# Substitutions in a helical minibinder against a STAS protein

The target was the sulfate transporter/anti-sigma-factor antagonist (STAS) protein of Rhodospirillales, or possibly one domain of it.

Target sequence: MARAPTVVIGFTGAATIRQADDIARQLKQALESSDRIEVDCSGLTEVDVAFIQLILAACKSAEAAGKVLSLSAPAGGALLEILTICGAQDGSRAQFWLEGRTA

Starting design: SREEEIERLVNALIALASPKEIAVLFLEFFSQKPDDEERKNYARFYAELFEHFPPTAKEDFKEVLEELLEESKDDPVVSEAVREFLRAL

Predicted starting complex, target first:
Amino acid sequence: MARAPTVVIGFTGAATIRQADDIARQLKQALESSDRIEVDCSGLTEVDVAFIQLILAACKSAEAAGKVLSLSAPAGGALLEILTICGAQDGSRAQFWLEGRTA
Amino acid sequence: SREEEIERLVNALIALASPKEIAVLFLEFFSQKPDDEERKNYARFYAELFEHFPPTAKEDFKEVLEELLEESKDDPVVSEAVREFLRAL
């Protein structure tokens, strides 16, 4: 039986509270379809704290299921700006955000 | 509307993680200790979210928040935020 490949989810444009339903749907579908998920945030131009919370919630779900969720590249642009405002680069998940892929 | 946006975010979070995991994530965020104005804004935002969770999730939140209050007693910023969340439930 073939193993499911890495699933890549791309977010572009705005990823804010207004897109919460769509963001969660994509994350949940990816988590249901693969053991390895990469999130591509390079196309984001607008991000708020809701997006950060949704990604972290997906990380918790992945950890609970023994799956790996990572960013395809280090946070940059609008994502890095909101993370900096929140102090996340100094927090417990700084490696996840600032290095991208983790083991 | 604002209320509809909050409800959608609550539903989205619950679809991805358990109430316990969500509560822990909120408090991990507070442990990063943003400046006082941002802390107040985030506490108000998260209290809004807690008000919209279903009753069974609120009970799970109370259990987690009470544990985290004890764990955060040496951090007055975090413990005050946790007490505010408990009052919102």

This 89-residue binder sat on the target through three helices. Helix 1 laid Leu9, Leu13 and Leu16 across a patch that included target Ile17, Ala20 and Leu54. Helix 2 ran past target Gln53, Leu56 and Lys60, while helix 3 brought aromatic rings to target Val49, Gln53 and Cys86.

All structures and outcomes here came from computational prediction, not measurement, and real binding may differ. Each mutant was compared with the template, the best design up to that point.

## P34G

P34G left predicted binding essentially unchanged and was not kept. The binder's loop proline had no steady contact, and glycine only grazed target Ile85, Cys86 and Gly87. Elsewhere, a hydrogen bond formed to the target Cys86 backbone, but polar links to target Asp21 and Ser61 disappeared.

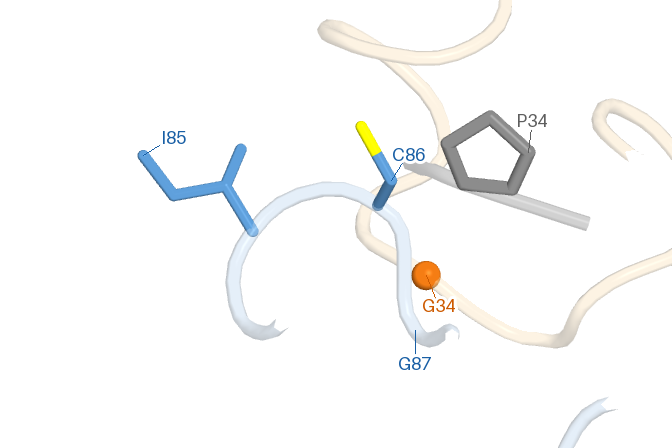
P34G beside target Ile85, Cys86 and Gly87, with the old side chain gray, the new one orange and target residues blue. Each close-up shows one of several predicted models, with close polar atoms joined by dashes; the text follows the consensus of the predictions, so the two can differ.

## E21D

The modelled interface held level with E21D, so the template stood. Both acids rested against target Lys60 from helix 2, suggesting that the extra methylene mattered little.

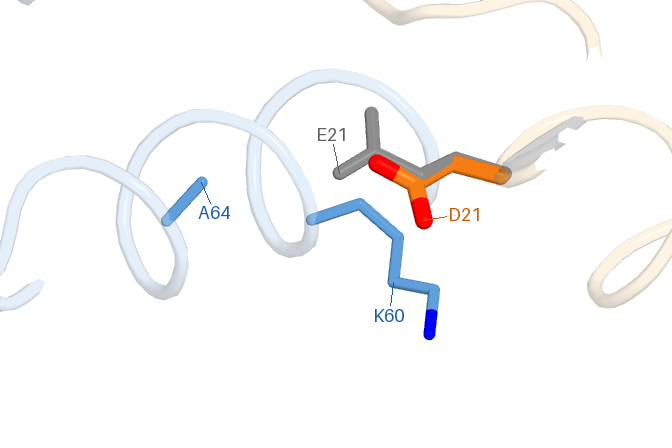
E21D with target Lys60 and Ala64.

## E5D + L25A + F29L

E5D + L25A + F29L outperformed the starting design in silico and became the template. In helix 1, Asp5 stayed on target Ile17 but lost the salt bridge to target Arg18. In helix 2, Ala25 kept only target Leu56 of leucine's partners, while Leu29 traded target Val49 for Ile52 and Gln53 and retained Cys86. Smaller side chains may have let helix 2 settle better, but no substitution could be credited individually.

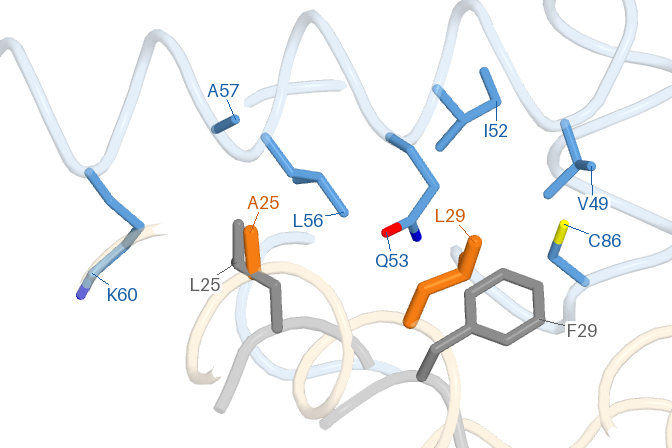
F29L and L25A with target Val49, Ile52, Gln53, Leu56, Ala57, Lys60 and Cys86.

## R8W + L16Q + E28Q

R8W + L16Q + E28Q was predicted to impair binding severely and was discarded. The mutant could not be placed reliably on the target. In the template, Arg8 had lain against target Arg18, Ala20 and Asp21, Leu16 against target Leu27, Lys28, Leu54 and Ala58, and Glu28 had paired with target Lys60 and Arg93. Making a hydrophobic contact polar and removing charges were plausible but inseparable causes.

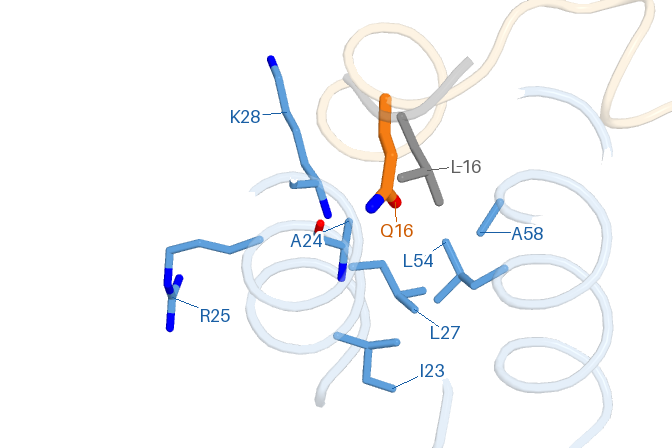
L16Q, laid onto the earlier design's pose, with nearby target residues including Leu27, Lys28, Leu54 and Ala58.

## L9R

With L9R, the modelled interface deteriorated sharply, and the leucine was retained. From helix 1 it had touched target Ile17, Ala20, Ala50 and Leu54, whereas arginine reached only Ile17 and Ala50. A long, charged side chain probably suited this nonpolar hollow poorly.

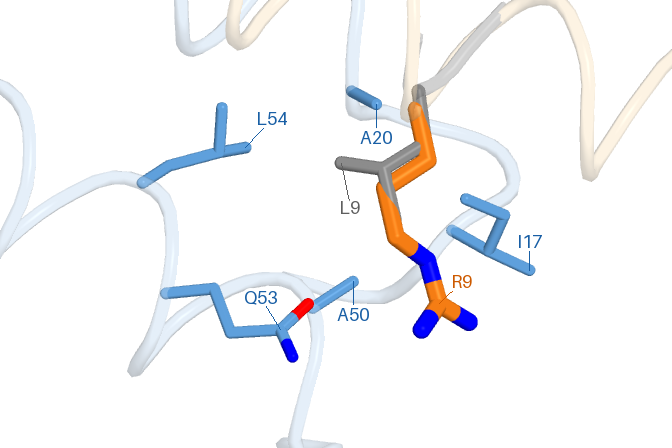
L9R among target Ile17, Ala20, Ala50, Gln53 and Leu54.

## F26M

F26M was predicted to improve binding and was carried forward. Methionine lay against target Gln53 from helix 2, as phenylalanine had. Nearby, binder Leu13 regained contact with that glutamine, the backbone of binder Ala25 hydrogen-bonded to it, and binder Leu16 returned to target Ala57. The flexible thioether may have left more room around Gln53 than the rigid ring.

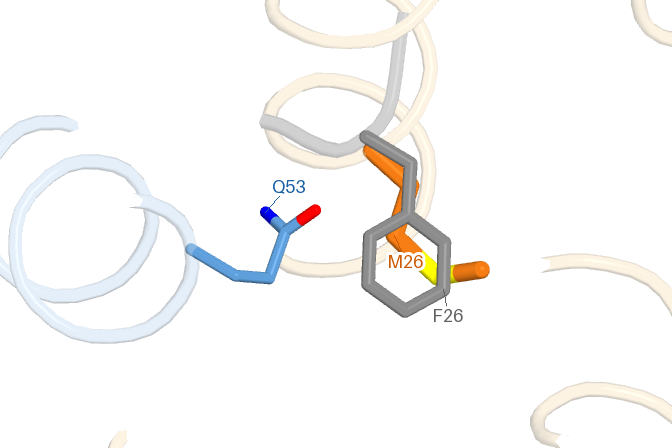
F26M next to target Gln53.

## F45Y

F45Y underperformed in silico and was dropped. The helix 3 ring remained on target Val49, and its new hydroxyl hydrogen-bonded to target Gln53. However, binder Ala25 lost its backbone bond to that glutamine and its contact with target Ala57. The hydroxyl may have competed with a better arrangement.

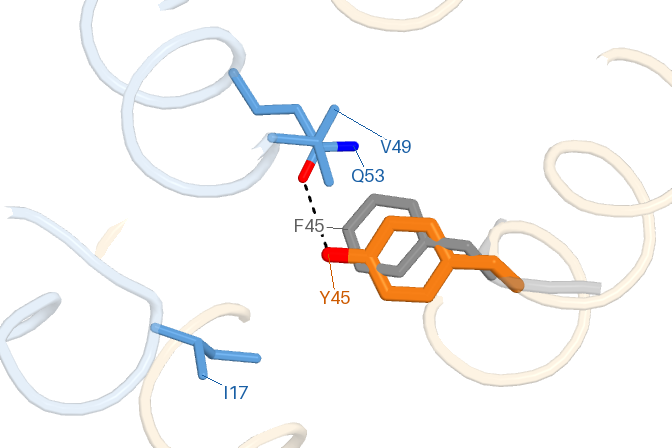
F45Y with target Ile17, Val49 and Gln53.

## Y42F

Y42F made no appreciable difference to predicted binding, and tyrosine stayed. Phenylalanine in helix 3 kept the contact with target Cys86 but lost target Val49. Neither that contact nor the hydroxyl appeared essential.

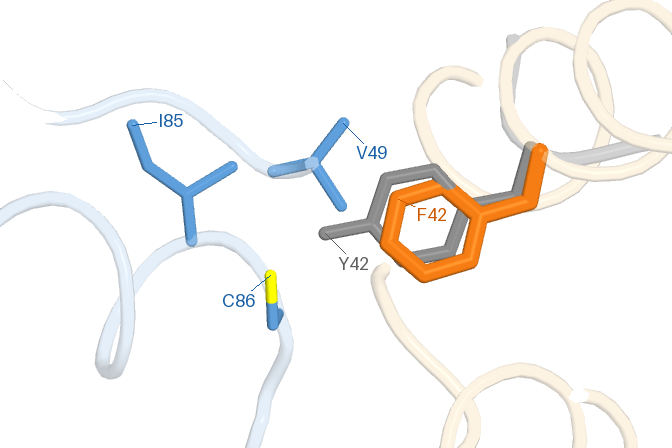
Y42F with target Val49, Ile85 and Cys86.

## A12L

The modelled interface deteriorated markedly with A12L, which was rejected. Alanine had faced target Ala20, and leucine also reached target Asp21 and Ala24. Yet binder Arg8 and Leu9 both lost Ala20, suggesting that the added bulk wedged helix 1 away from a close fit.

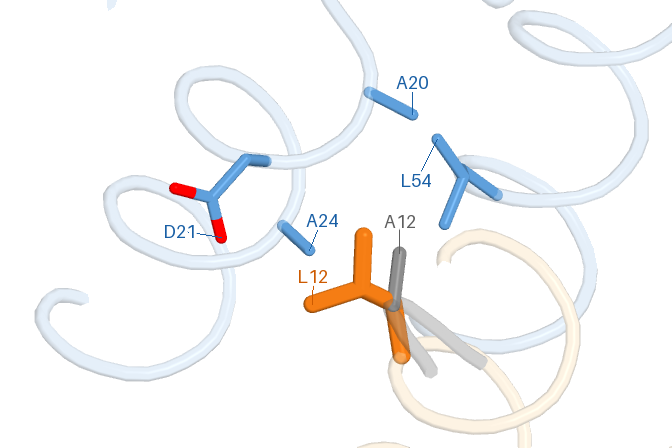
A12L with target Ala20, Asp21, Ala24 and Leu54.

## K33D

K33D was predicted to impair binding and was set aside. The binder's loop lysine had only brushed target Cys86, and aspartate made no lasting contact. So small a change in contacts did little to explain the result.

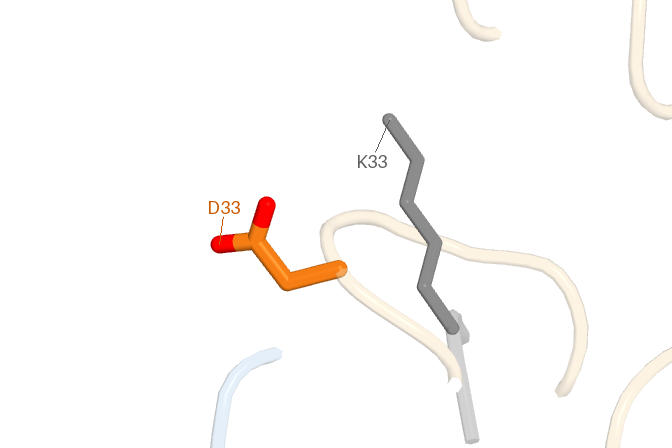
K33D, with no target residue close enough to be drawn.

## L13E

In silico, L13E underperformed the template and was not adopted. Leucine in helix 1 had spanned target Gln53 and Leu54, but glutamate kept only Leu54. The backbone bond from binder Ala25 to Gln53 also vanished. A carboxylate was probably costly to bury here.

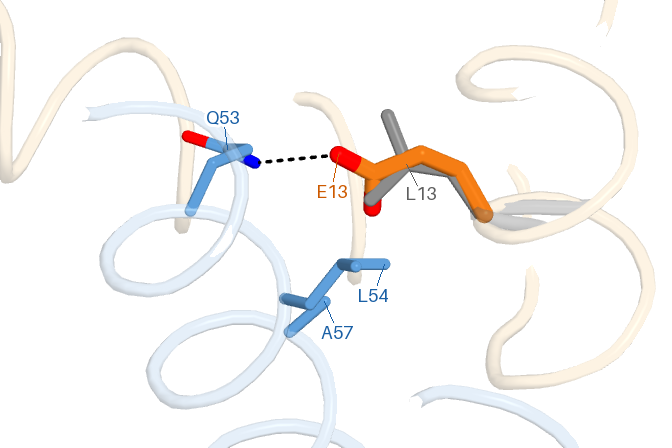
L13E with target Gln53, Leu54 and Ala57.

## L9Y + E28D + K33E

L9Y + E28D + K33E was predicted to impair binding greatly, leaving the template in place. Tyr9 kept all of leucine's partners, but binder Arg8 lost target Arg18 and Ala20, perhaps through crowding. Asp28 preserved the salt bridges to target Lys60 and Arg93, while losing the packing against Arg93 and a hydrogen bond to target Ser92. Glu33 merely skimmed target Ile85 and Cys86. Each substitution's share remained unresolved.

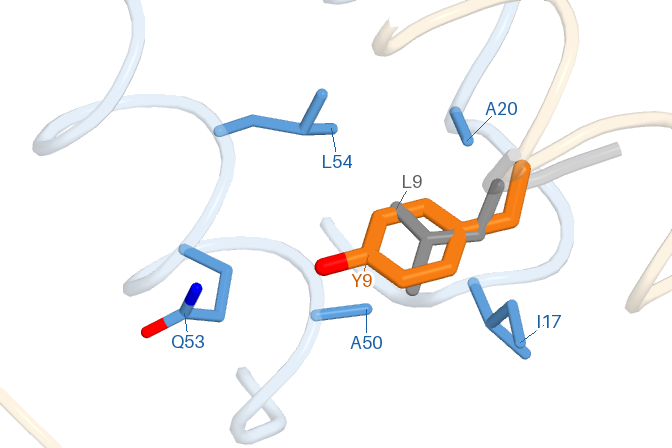
L9Y among target Ile17, Ala20, Ala50, Gln53 and Leu54.

## I6F

The modelled interface improved with I6F, and this mutant became the template. Isoleucine, early in helix 1, had scarcely reached target Ile17, whereas phenylalanine packed against it. Covering this hydrophobic loop residue apparently outweighed the loss of binder Leu16's hydrogen bond to target Ser61 and binder Leu29's contact with target Leu56.

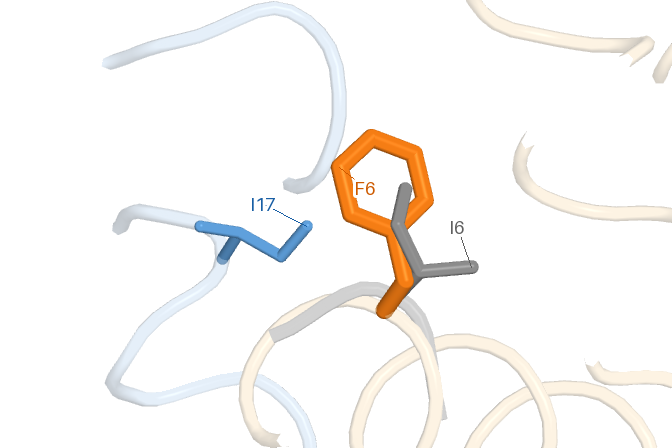
I6F next to target Ile17.

## Y42H

Y42H underperformed in silico, so tyrosine was retained. Histidine kept target Cys86 and lost target Val49, just as the tolerated phenylalanine had. The likelier cause was therefore its smaller, more polar ring.

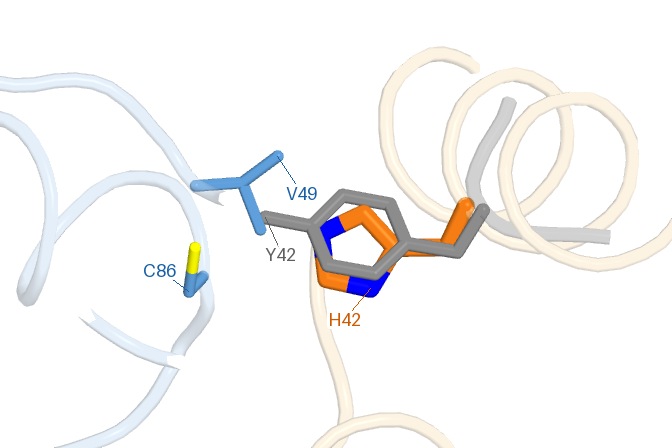
Y42H with target Val49 and Cys86.

## E38K

With E38K, the modelled interface deteriorated, and the substitution was dropped. Both side chains made only glancing contact with target Ile85 from helix 3, although binder Tyr46 ceased to pack against target Gln53. The charge reversal may have acted indirectly, but the contacts offered no clear explanation.

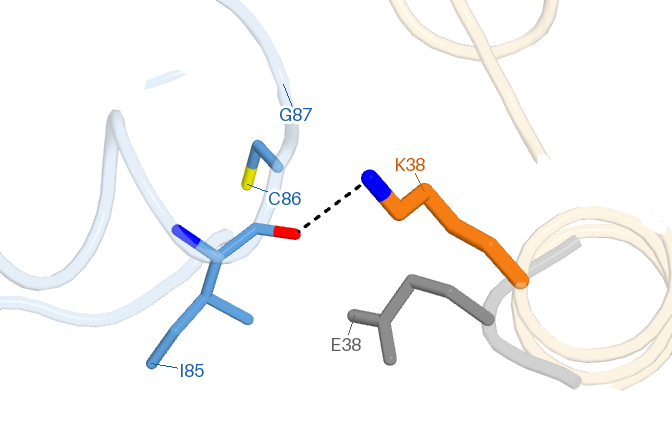
E38K near target Ile85, Cys86 and Gly87.

## A25E

A25E was predicted to impair binding heavily and was rejected. Glutamate stayed on target Leu56, reached target Lys60 and formed a salt bridge with target Arg93. It gave up alanine's contact with target Ala57 and the backbone bond to target Gln53, while binder Ala15 lost its backbone bond to target Lys28. Since leucine had been accommodated earlier, charge probably contributed alongside size.

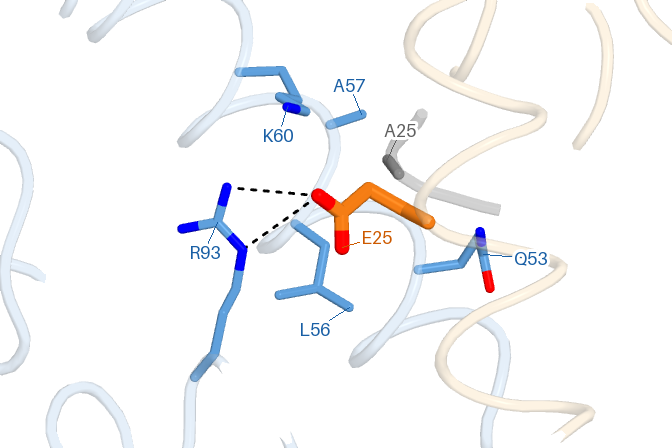
A25E with target Gln53, Leu56, Ala57, Lys60 and Arg93.

## L29M

Against the template, L29M underperformed in silico and was not kept. Methionine retained target Ile52 but exchanged target Cys86 for Leu56. Both leucine and the original phenylalanine had touched Cys86, so losing that contact may have been the cost.

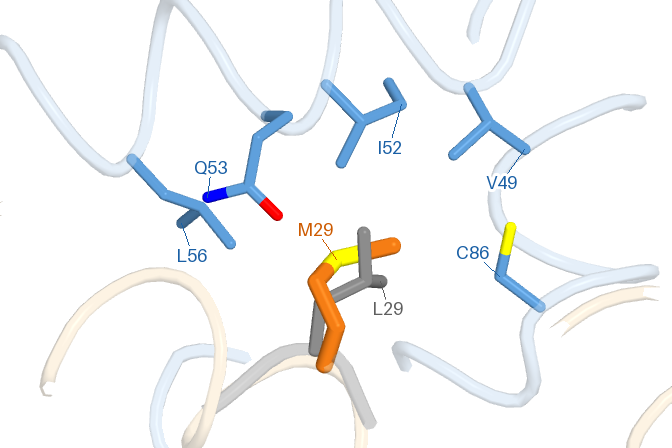
L29M with target Val49, Ile52, Gln53, Leu56 and Cys86.

## The final design and the target's preferences

The best design overall carried E5D + I6F + L25A + F26M + F29L. It far outperformed the starting design in silico, and its interface was modelled with confidence.

Final design: SREEDFERLVNALIALASPKEIAVAMLELFSQKPDDEERKNYARFYAELFEHFPPTAKEDFKEVLEELLEESKDDPVVSEAVREFLRAL

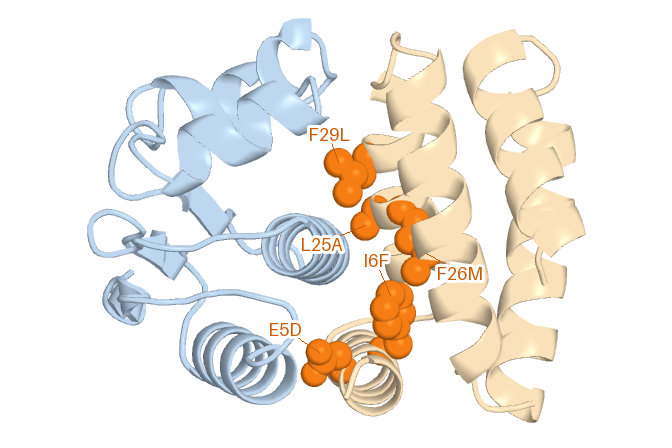
The final complex, with the target pale blue, the binder pale orange and side chains that differ from the start as orange spheres.

Along helix 1, the predictions favored a closely fitted nonpolar face: an aromatic ring at binder position 6 over target Ile17, leucines at 9 and 13 against target Leu54, and a small alanine at 12 opposite target Ala20. Leu16 extended this face, although it was never tested alone.

Around target Gln53, they favored methionine at binder position 26 and alanine at 25, whose backbone hydrogen-bonded to the glutamine, as did binder Tyr46. Leucine suited position 29, between target Ile52 and Cys86. Helix 3 did best with phenylalanine at 45 and either tyrosine or phenylalanine at 42. At the rim, binder Glu28 paired with target Lys60 and Arg93.

The predictions disfavored charge at binder positions 9, 13 and 25, bulk at 12, and charge reversal at 33 or 38. A new hydrogen bond or salt bridge did not pay when it came at the expense of the existing fit around target Gln53.